Antibody variants against a fructose transporter subunit

The target was subunit IIA of a fructose PTS transporter from Bacilli, part of the system that phosphorylates sugars as bacteria import them. The binding site spanned helices, loops and a little strand, and combined a hydrophobic patch with several charged and polar side chains.

Target sequence: MLEAQNILLGLHADSQERVIRAVVQRASEIGKINDVEKTIQAVLDREQESTTGFGKGVAIPHGKTDGVKEPVLMFAKLASAVEWKSLDDQPVDMLFMILVPDTAQSEHLQILAKLARRLMHQDFVDHLRDANSAESITSYIQEQLA

Starting antibody Fv, heavy and light variable domains: VH: QVQLQESGPGLVKPSETLSLTCTVSGFSISFYHLHWVRQAPGKGLEWLGVILIRDISDYNTPFTSRLTISVDTSKNQFSLKLSSVTAADTAVYYCARELSSGGLHWGQGTLVTVSS VL: EIVLTQSPDFQSVTPKEKVTITCRASQSVSSRLHWYQQKPDQSPKLLIKHATTLQSGIPSRFSGSGSGTDFTLTINSLEAEDAATYYCQQSYSTPLTFGQGTKLEIK

Structure prediction before any mutation:
Amino acid sequence: MLEAQNILLGLHADSQERVIRAVVQRASEIGKINDVEKTIQAVLDREQESTTGFGKGVAIPHGKTDGVKEPVLMFAKLASAVEWKSLDDQPVDMLFMILVPDTAQSEHLQILAKLARRLMHQDFVDHLRDANSAESITSYIQEQLA
Amino acid sequence: QVQLQESGPGLVKPSETLSLTCTVSGFSISFYHLHWVRQAPGKGLEWLGVILIRDISDYNTPFTSRLTISVDTSKNQFSLKLSSVTAADTAVYYCARELSSGGLHWGQGTLVTVSS
Amino acid sequence: EIVLTQSPDFQSVTPKEKVTITCRASQSVSSRLHWYQQKPDQSPKLLIKHATTLQSGIPSRFSGSGSGTDFTLTINSLEAEDAATYYCQQSYSTPLTFGQGTKLEIK
């Protein structure tokens, strides 16, 4: 479940790896991660299979590993766009990160599918890009992914 | 240099499954949103669906129960299956690659006729 | 579903004249509106993407303008080879939708 603490606004990082590291670190700080480095590596390994840079300035990095204690969805808005090898060749300034334990069944695929389909709608992207508070972002995402 | 080519049977019987393959060259299908669009003879263009990330697809509403779009990254191909076809599904079928900012680059198209 | 309405449906025009084709969206599509040319028995060819960006290999007589709900494709000095059907298409939201088309004939 997404809560206000899962939201990072104005995240400063100058590379994909540094973005991923920062978001996993926040997920650890809220008690969702057993092994930070293992989790970061799982997300990076997934990126090497194919890009998670969806397009429209958004990425959906994700990972499944026993380094994750409980399933977690993170959302971040970046201070500056970062290269992600996106499907539309655009850099990324917002992301959803989906982290699940090895024991998770198809739950992360369901979240990924919902996000991918919602991201085809520019009003969803525009709403998130225009939103200024963690609380409003949390409420909106919960409603849109319900 | 960039090319998309549709292939498959040009004639399909009613109630059966229409199956097409798009073979691409000059790019990797793993890095683009890939679409199917069709055009009935003498009619306009109708978007069928897109493959997004992995095997996740988004389909036009009338087709959600009949349409499957899938990828084979090892062959640099993606495919369309449309089940339970009728004469209304007779059309030229196009595969297409989405470009940055959303425009499409189209294949040559293949006519599929649904007839007994 | 975002409906795109083109005007006119058909136009017979003299070479060297300026031609304007409009596309109106039922709701804002920002600048995510694209223009295609389709000649008989050919696939659509992208002319303009993102409202205004002329594609490589397309003659400079073609231009696009507009944002939001009202878009225009302009051909400044029509050539005989421009006889074709023209479509607008939005990528603001799925389902992707196309205008009904504008057929241009040359006299």

All structures and binding changes here were computed, and none was measured in an experiment. Residues are numbered sequentially along each chain, not by an antibody scheme. Each variant was made from the best design so far, called the template, and compared with it.

1. Heavy-chain F31E gave a gain in predicted affinity. In CDR-H1, Phe31 had rested against the target's Thr51, whereas glutamate only grazed the target's Lys85 and Leu87. A negative charge near that lysine may have suited the spot better than an aromatic ring, though such faint contacts explain little. The replacement joined the template.

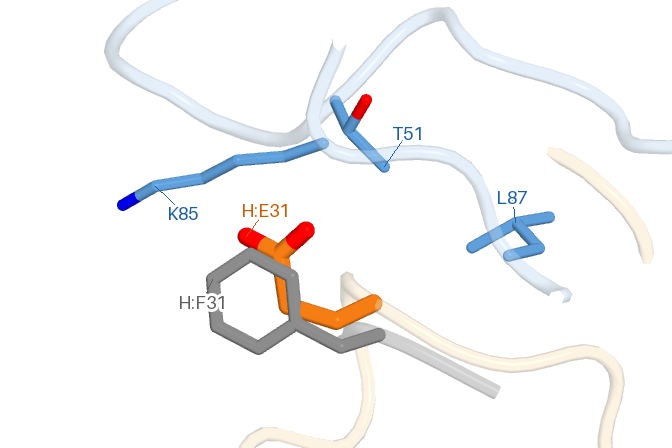
Heavy-chain F31E, with the old side chain in gray, the new one in orange, and target Thr51, Lys85 and Leu87 in blue. Each close-up shows one of several predicted models, with close polar atoms joined by dashes; the text follows the consensus of the predictions, so the two can differ.

2. For heavy-chain H33L, the model indicated severely impaired binding. His33, also in CDR-H1, had touched the target's Phe54 and Leu87 and hydrogen-bonded to the Phe54 backbone. Leucine has neither a flat ring nor polar side-chain atoms, but the variant could not be placed reliably, so the cause remained uncertain.

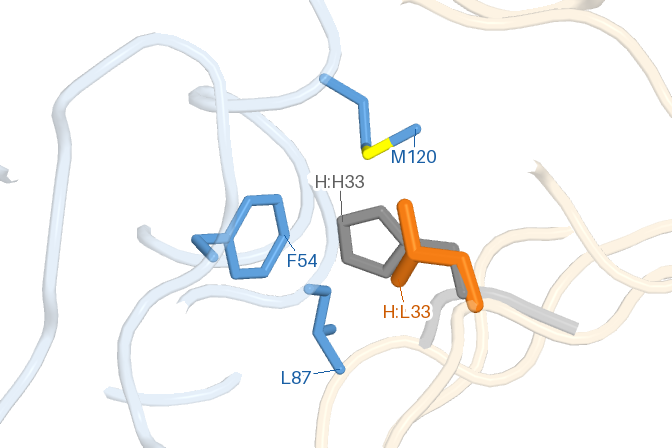
Heavy-chain H33L beside target Phe54, Leu87 and Met120.

3. With light-chain S93L, the binder was expected to hold the target much as before. Serine and leucine both lay against the target's His121, so extra hydrophobic bulk at this CDR-L3 position seemed to add nothing. The template kept serine.

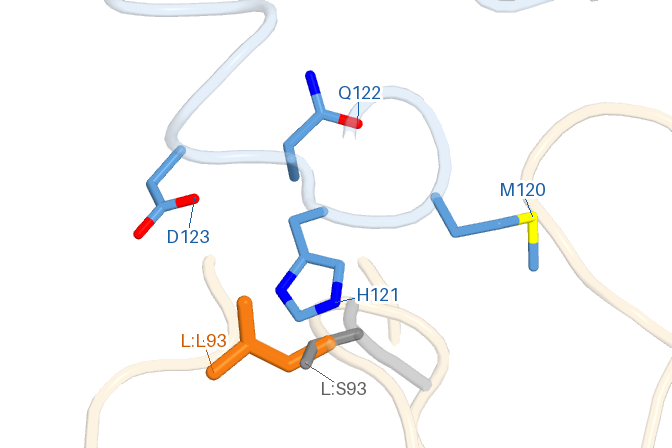
Light-chain S93L with target Met120, His121, Gln122 and Asp123.

4. Heavy-chain S57T left predicted affinity about level. This CDR-H2 residue hydrogen-bonded to the target's Arg117 through its backbone, which threonine did too. Neighboring heavy-chain Ile56 picked up a contact with Arg117, to no evident benefit, and the replacement was not kept.

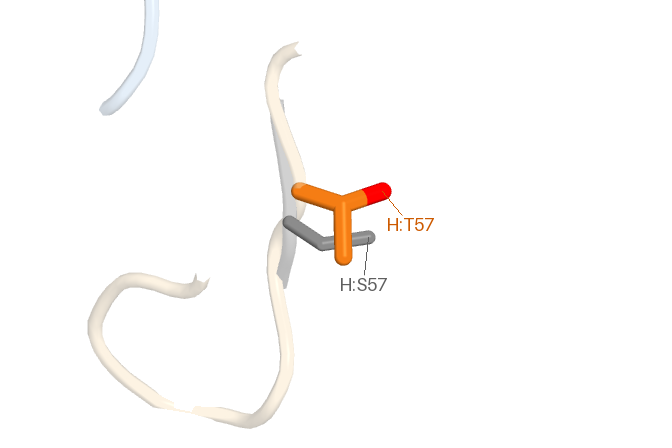
Heavy-chain S57T, with no target residue near enough to be drawn.

5. Modelling of heavy-chain H33F pointed to much poorer binding. Phenylalanine preserved a ring but could not offer histidine's hydrogen bond to the backbone of target Phe54. No trustworthy bound arrangement emerged, suggesting that aromatic character alone could not stand in for histidine's size and polarity.

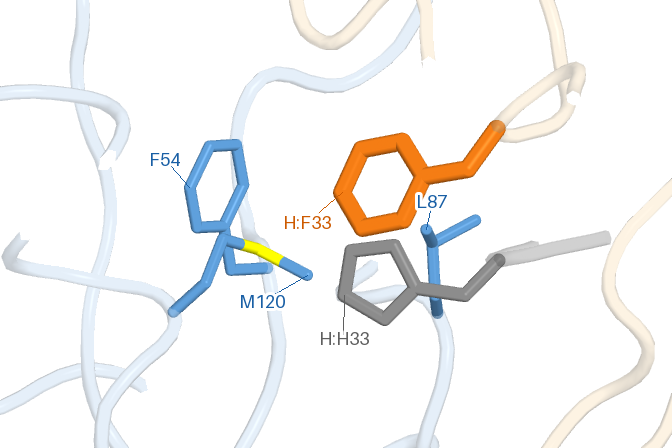
Heavy-chain H33F beside target Phe54, Leu87 and Met120.

6. With heavy-chain R54D, the binder was predicted to grip the target far more tightly. Arg54 in CDR-H2 had pressed against the target's Arg46, putting two positive charges together. Aspartate formed a salt bridge with Arg46 instead, hydrogen-bonded to target His62 and touched target Leu112. Turning repulsion into attraction probably drove the gain, which came even though heavy-chain His33 lost its hydrogen bond. This variant became the template.

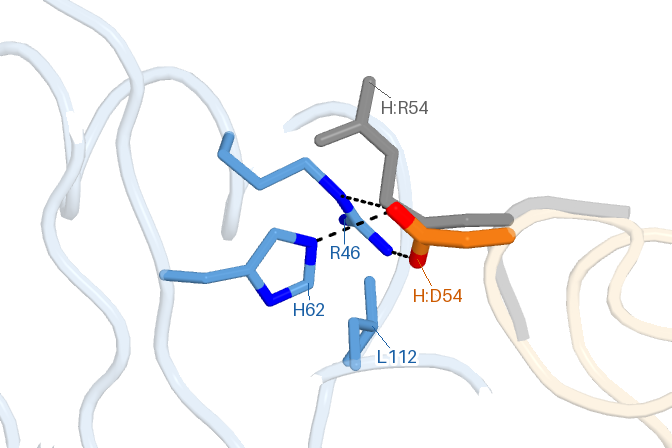
Heavy-chain R54D among target Arg46, His62 and Leu112.

7. Light-chain R32Y came out about even in predicted affinity. Arg32 in CDR-L1 had leaned on the target's Lys56 and hydrogen-bonded to its Gln122. Tyrosine simply lay against Gln122, while heavy-chain Ile53 gained a contact with target Leu87. The new packing may have offset what was lost, and arginine stayed.

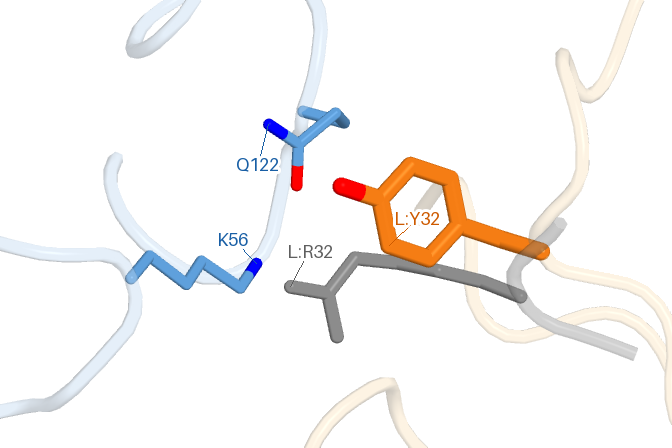
Light-chain R32Y near target Lys56 and Gln122.

8. For heavy-chain I56K, the model returned sharply weakened binding. Ile56 in CDR-H2 had nestled against the target's helical residues Leu112, Ala113, Ala116 and Arg117. The variant gave no dependable structure of the complex, but lysine would plausibly have brought a charge onto a largely nonpolar surface, next to an already positive arginine.

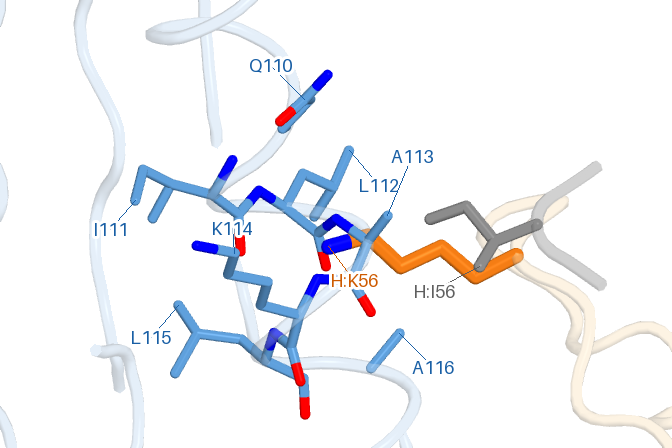
Heavy-chain I56K laid onto the template's pose, with target residues Gln110 through Ala116.

9. With heavy-chain D54S, the binder was expected to hold on far more weakly. Serine gave up the salt bridge to target Arg46 and the hydrogen bond to His62, and only brushed the target's Ile60 and Ala116. Heavy-chain His33 regained its hydrogen bond, while light-chain Ser93 lost one to target His121. Merely avoiding a positive charge here was apparently not enough to match aspartate.

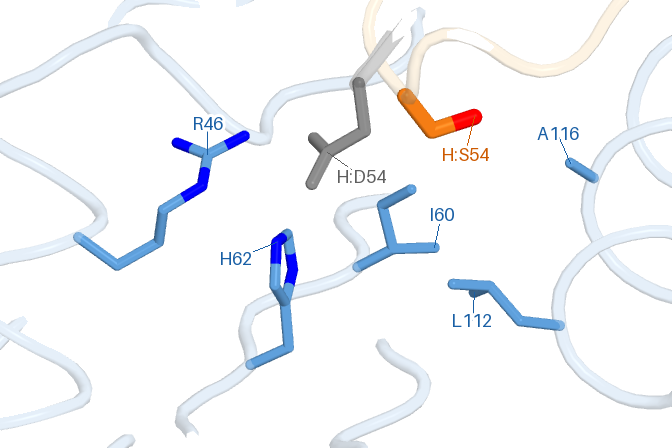
Heavy-chain D54S with target Arg46, Ile60, His62, Leu112 and Ala116.

10. Heavy-chain S57T, now on the template carrying Asp54, made no appreciable difference to predicted affinity. The backbone hydrogen bond to target Arg117 persisted, and threonine's extra methyl group found no new partner. Serine was retained.

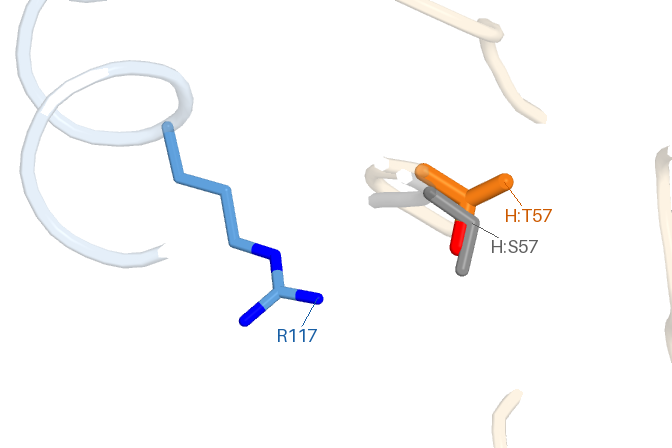
Heavy-chain S57T beside target Arg117.

11. Modelling of light-chain R32M showed essentially unaltered binding. Methionine lost arginine's contact with target Lys56 and traded the hydrogen bond to target Gln122 for simple packing, while light-chain Tyr92 reached the target's Asp123. That hydrogen bond again looked dispensable, and the template did not change.

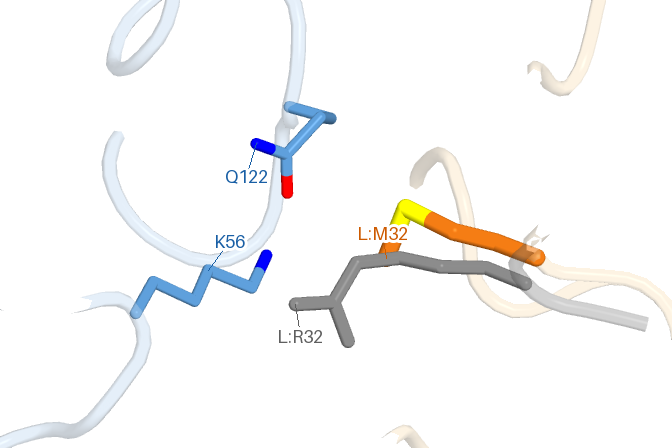
Light-chain R32M near target Lys56 and Gln122.

12. With heavy-chain L52W, the binder was predicted to attach much less firmly. Leu52 in CDR-H2 had fitted among the target's Phe54, Ala116 and Met120. Tryptophan is also hydrophobic but was probably too large for that space, although the model settled on no reliable placement that could confirm it.

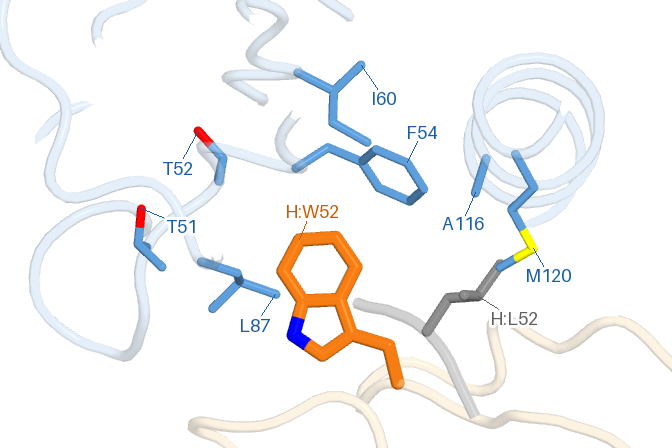
Heavy-chain L52W among target residues including Phe54, Ile60, Leu87, Ala116 and Met120.

13. Heavy-chain S57E roughly matched the template in predicted affinity. Glutamate kept the backbone hydrogen bond to target Arg117 but formed no salt bridge with it. A nearby opposite charge seemed to be worth little when the side chains did not pair, and the replacement was dropped.

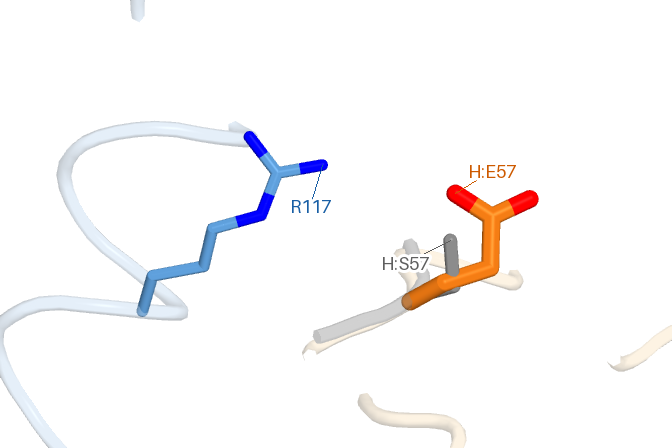
Heavy-chain S57E beside target Arg117.

14. For heavy-chain D54L, the model indicated greatly reduced binding. Leucine still touched the target's His62 and Leu112, but without the hydrogen bond or the salt bridge to Arg46. Other heavy-chain contacts shifted: Glu31 met target Ser50, His33 recovered its hydrogen bond, Ile53 moved from target Ile60 to Thr52, and Ile56 left target Leu112. A shape resembling aspartate apparently could not make up for the missing carboxylate.

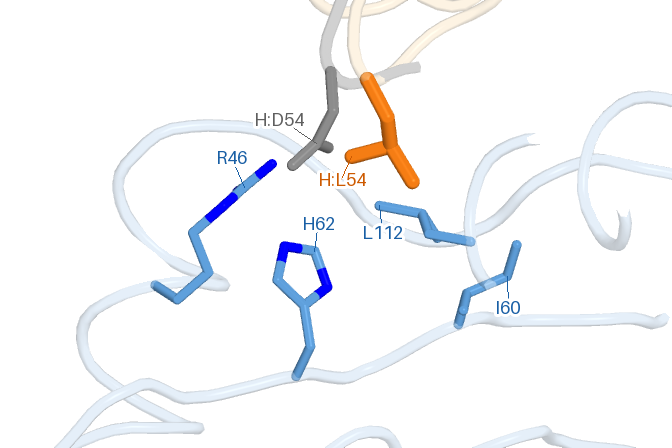
Heavy-chain D54L with target Arg46, Ile60, His62 and Leu112.

15. With heavy-chain D54W, the binder was expected to bind far less tightly. Tryptophan spread across the target's Thr52, Phe54, Ile60 and Leu112, and heavy-chain Ile53 swapped target Ile60 for Leu87. This broad contact replaced neither polar link to target Arg46 and His62, the likely reason for the loss.

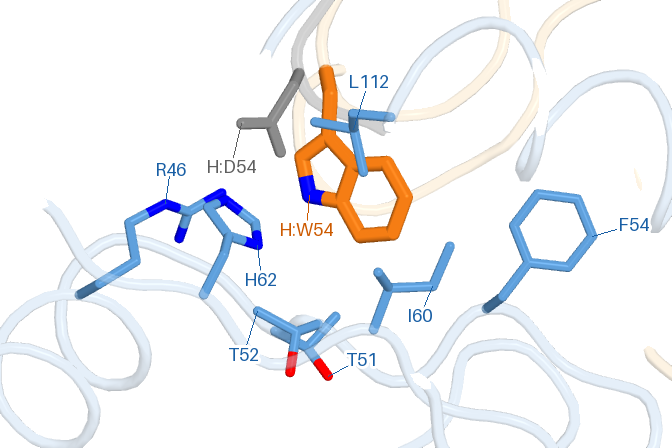
Heavy-chain D54W among target residues including Arg46, Thr52, Phe54, Ile60, His62 and Leu112.

16. Light-chain R32D brought a loss in predicted affinity. Where arginine had engaged the target's Lys56 and Gln122, aspartate scarcely reached Gln122 and made no salt bridge to the lysine. Since tyrosine and methionine were tolerated, the position seemed to need reach more than positive charge, though the negative charge may also have hurt.

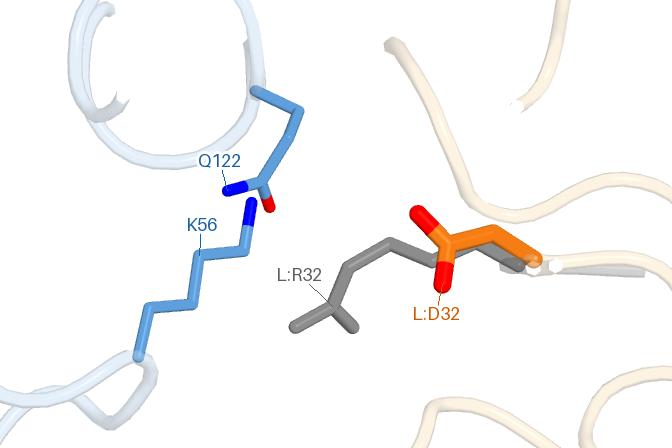
Light-chain R32D near target Lys56 and Gln122.

17. Modelling of heavy-chain H33L, this time alongside Asp54, gave much weaker binding. Leucine kept the contact with target Leu87 but exchanged target Phe54 for Met120, and heavy-chain Ile56 lost touch with target Arg117. His33 made no hydrogen bond to the target in this template, so its fit against Phe54 probably mattered in itself.

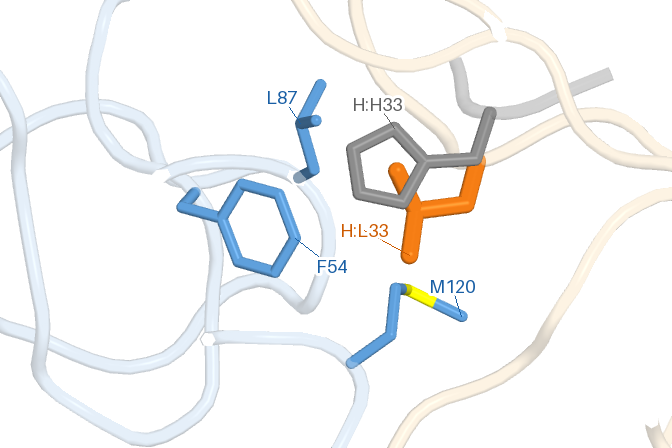
Heavy-chain H33L with target Phe54, Leu87 and Met120.

The best design overall was variant 6, carrying heavy-chain F31E/R54D. Its predicted binding was far better than that of the starting antibody, and its interface was modelled with confidence.

Final sequence: VH: QVQLQESGPGLVKPSETLSLTCTVSGFSISEYHLHWVRQAPGKGLEWLGVILIDDISDYNTPFTSRLTISVDTSKNQFSLKLSSVTAADTAVYYCARELSSGGLHWGQGTLVTVSS VL: EIVLTQSPDFQSVTPKEKVTITCRASQSVSSRLHWYQQKPDQSPKLLIKHATTLQSGIPSRFSGSGSGTDFTLTINSLEAEDAATYYCQQSYSTPLTFGQGTKLEIK

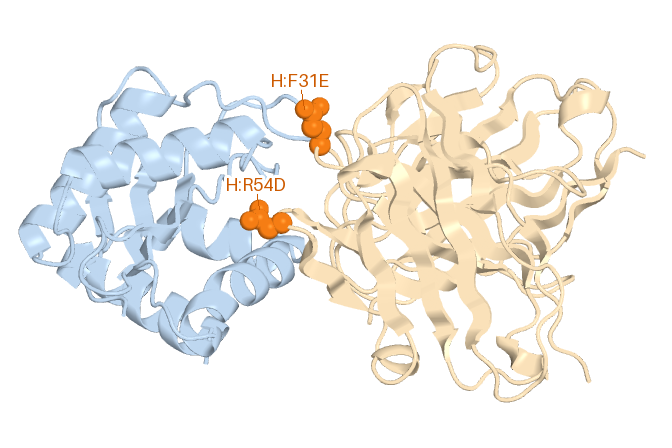
The whole final complex, with the target in pale blue, the binder in pale orange and the heavy-chain F31E/R54D side chains as orange spheres.

For this target, the predictions favored an interface centered on heavy-chain CDR-H2. Aspartate at position 54 paired with the target's Arg46 and His62, and arginine, serine, leucine and tryptophan all fared far worse. Around it, the medium-sized hydrophobic side chains of heavy-chain Leu52, Ile53 and Ile56 covered the target's Phe54, Ile60 and the helical surface from Leu112 to Met120. In CDR-H1, histidine was strongly preferred at position 33, and glutamate outranked phenylalanine at 31 despite making little contact.

Other positions were more forgiving. Heavy-chain 57 bonded through its backbone and accepted threonine or glutamate, light-chain 93 accepted leucine, and light-chain 32 tolerated side chains long enough to rest against target Gln122. Light-chain Tyr92 and Thr94 hydrogen-bonded to target Gln122 and His121, respectively, but were never varied. The predictions argued against a positive charge facing target Arg46, a bulky ring at heavy-chain 52, lysine at heavy-chain 56, purely hydrophobic substitutes for heavy-chain His33, and a short acidic side chain at light-chain 32.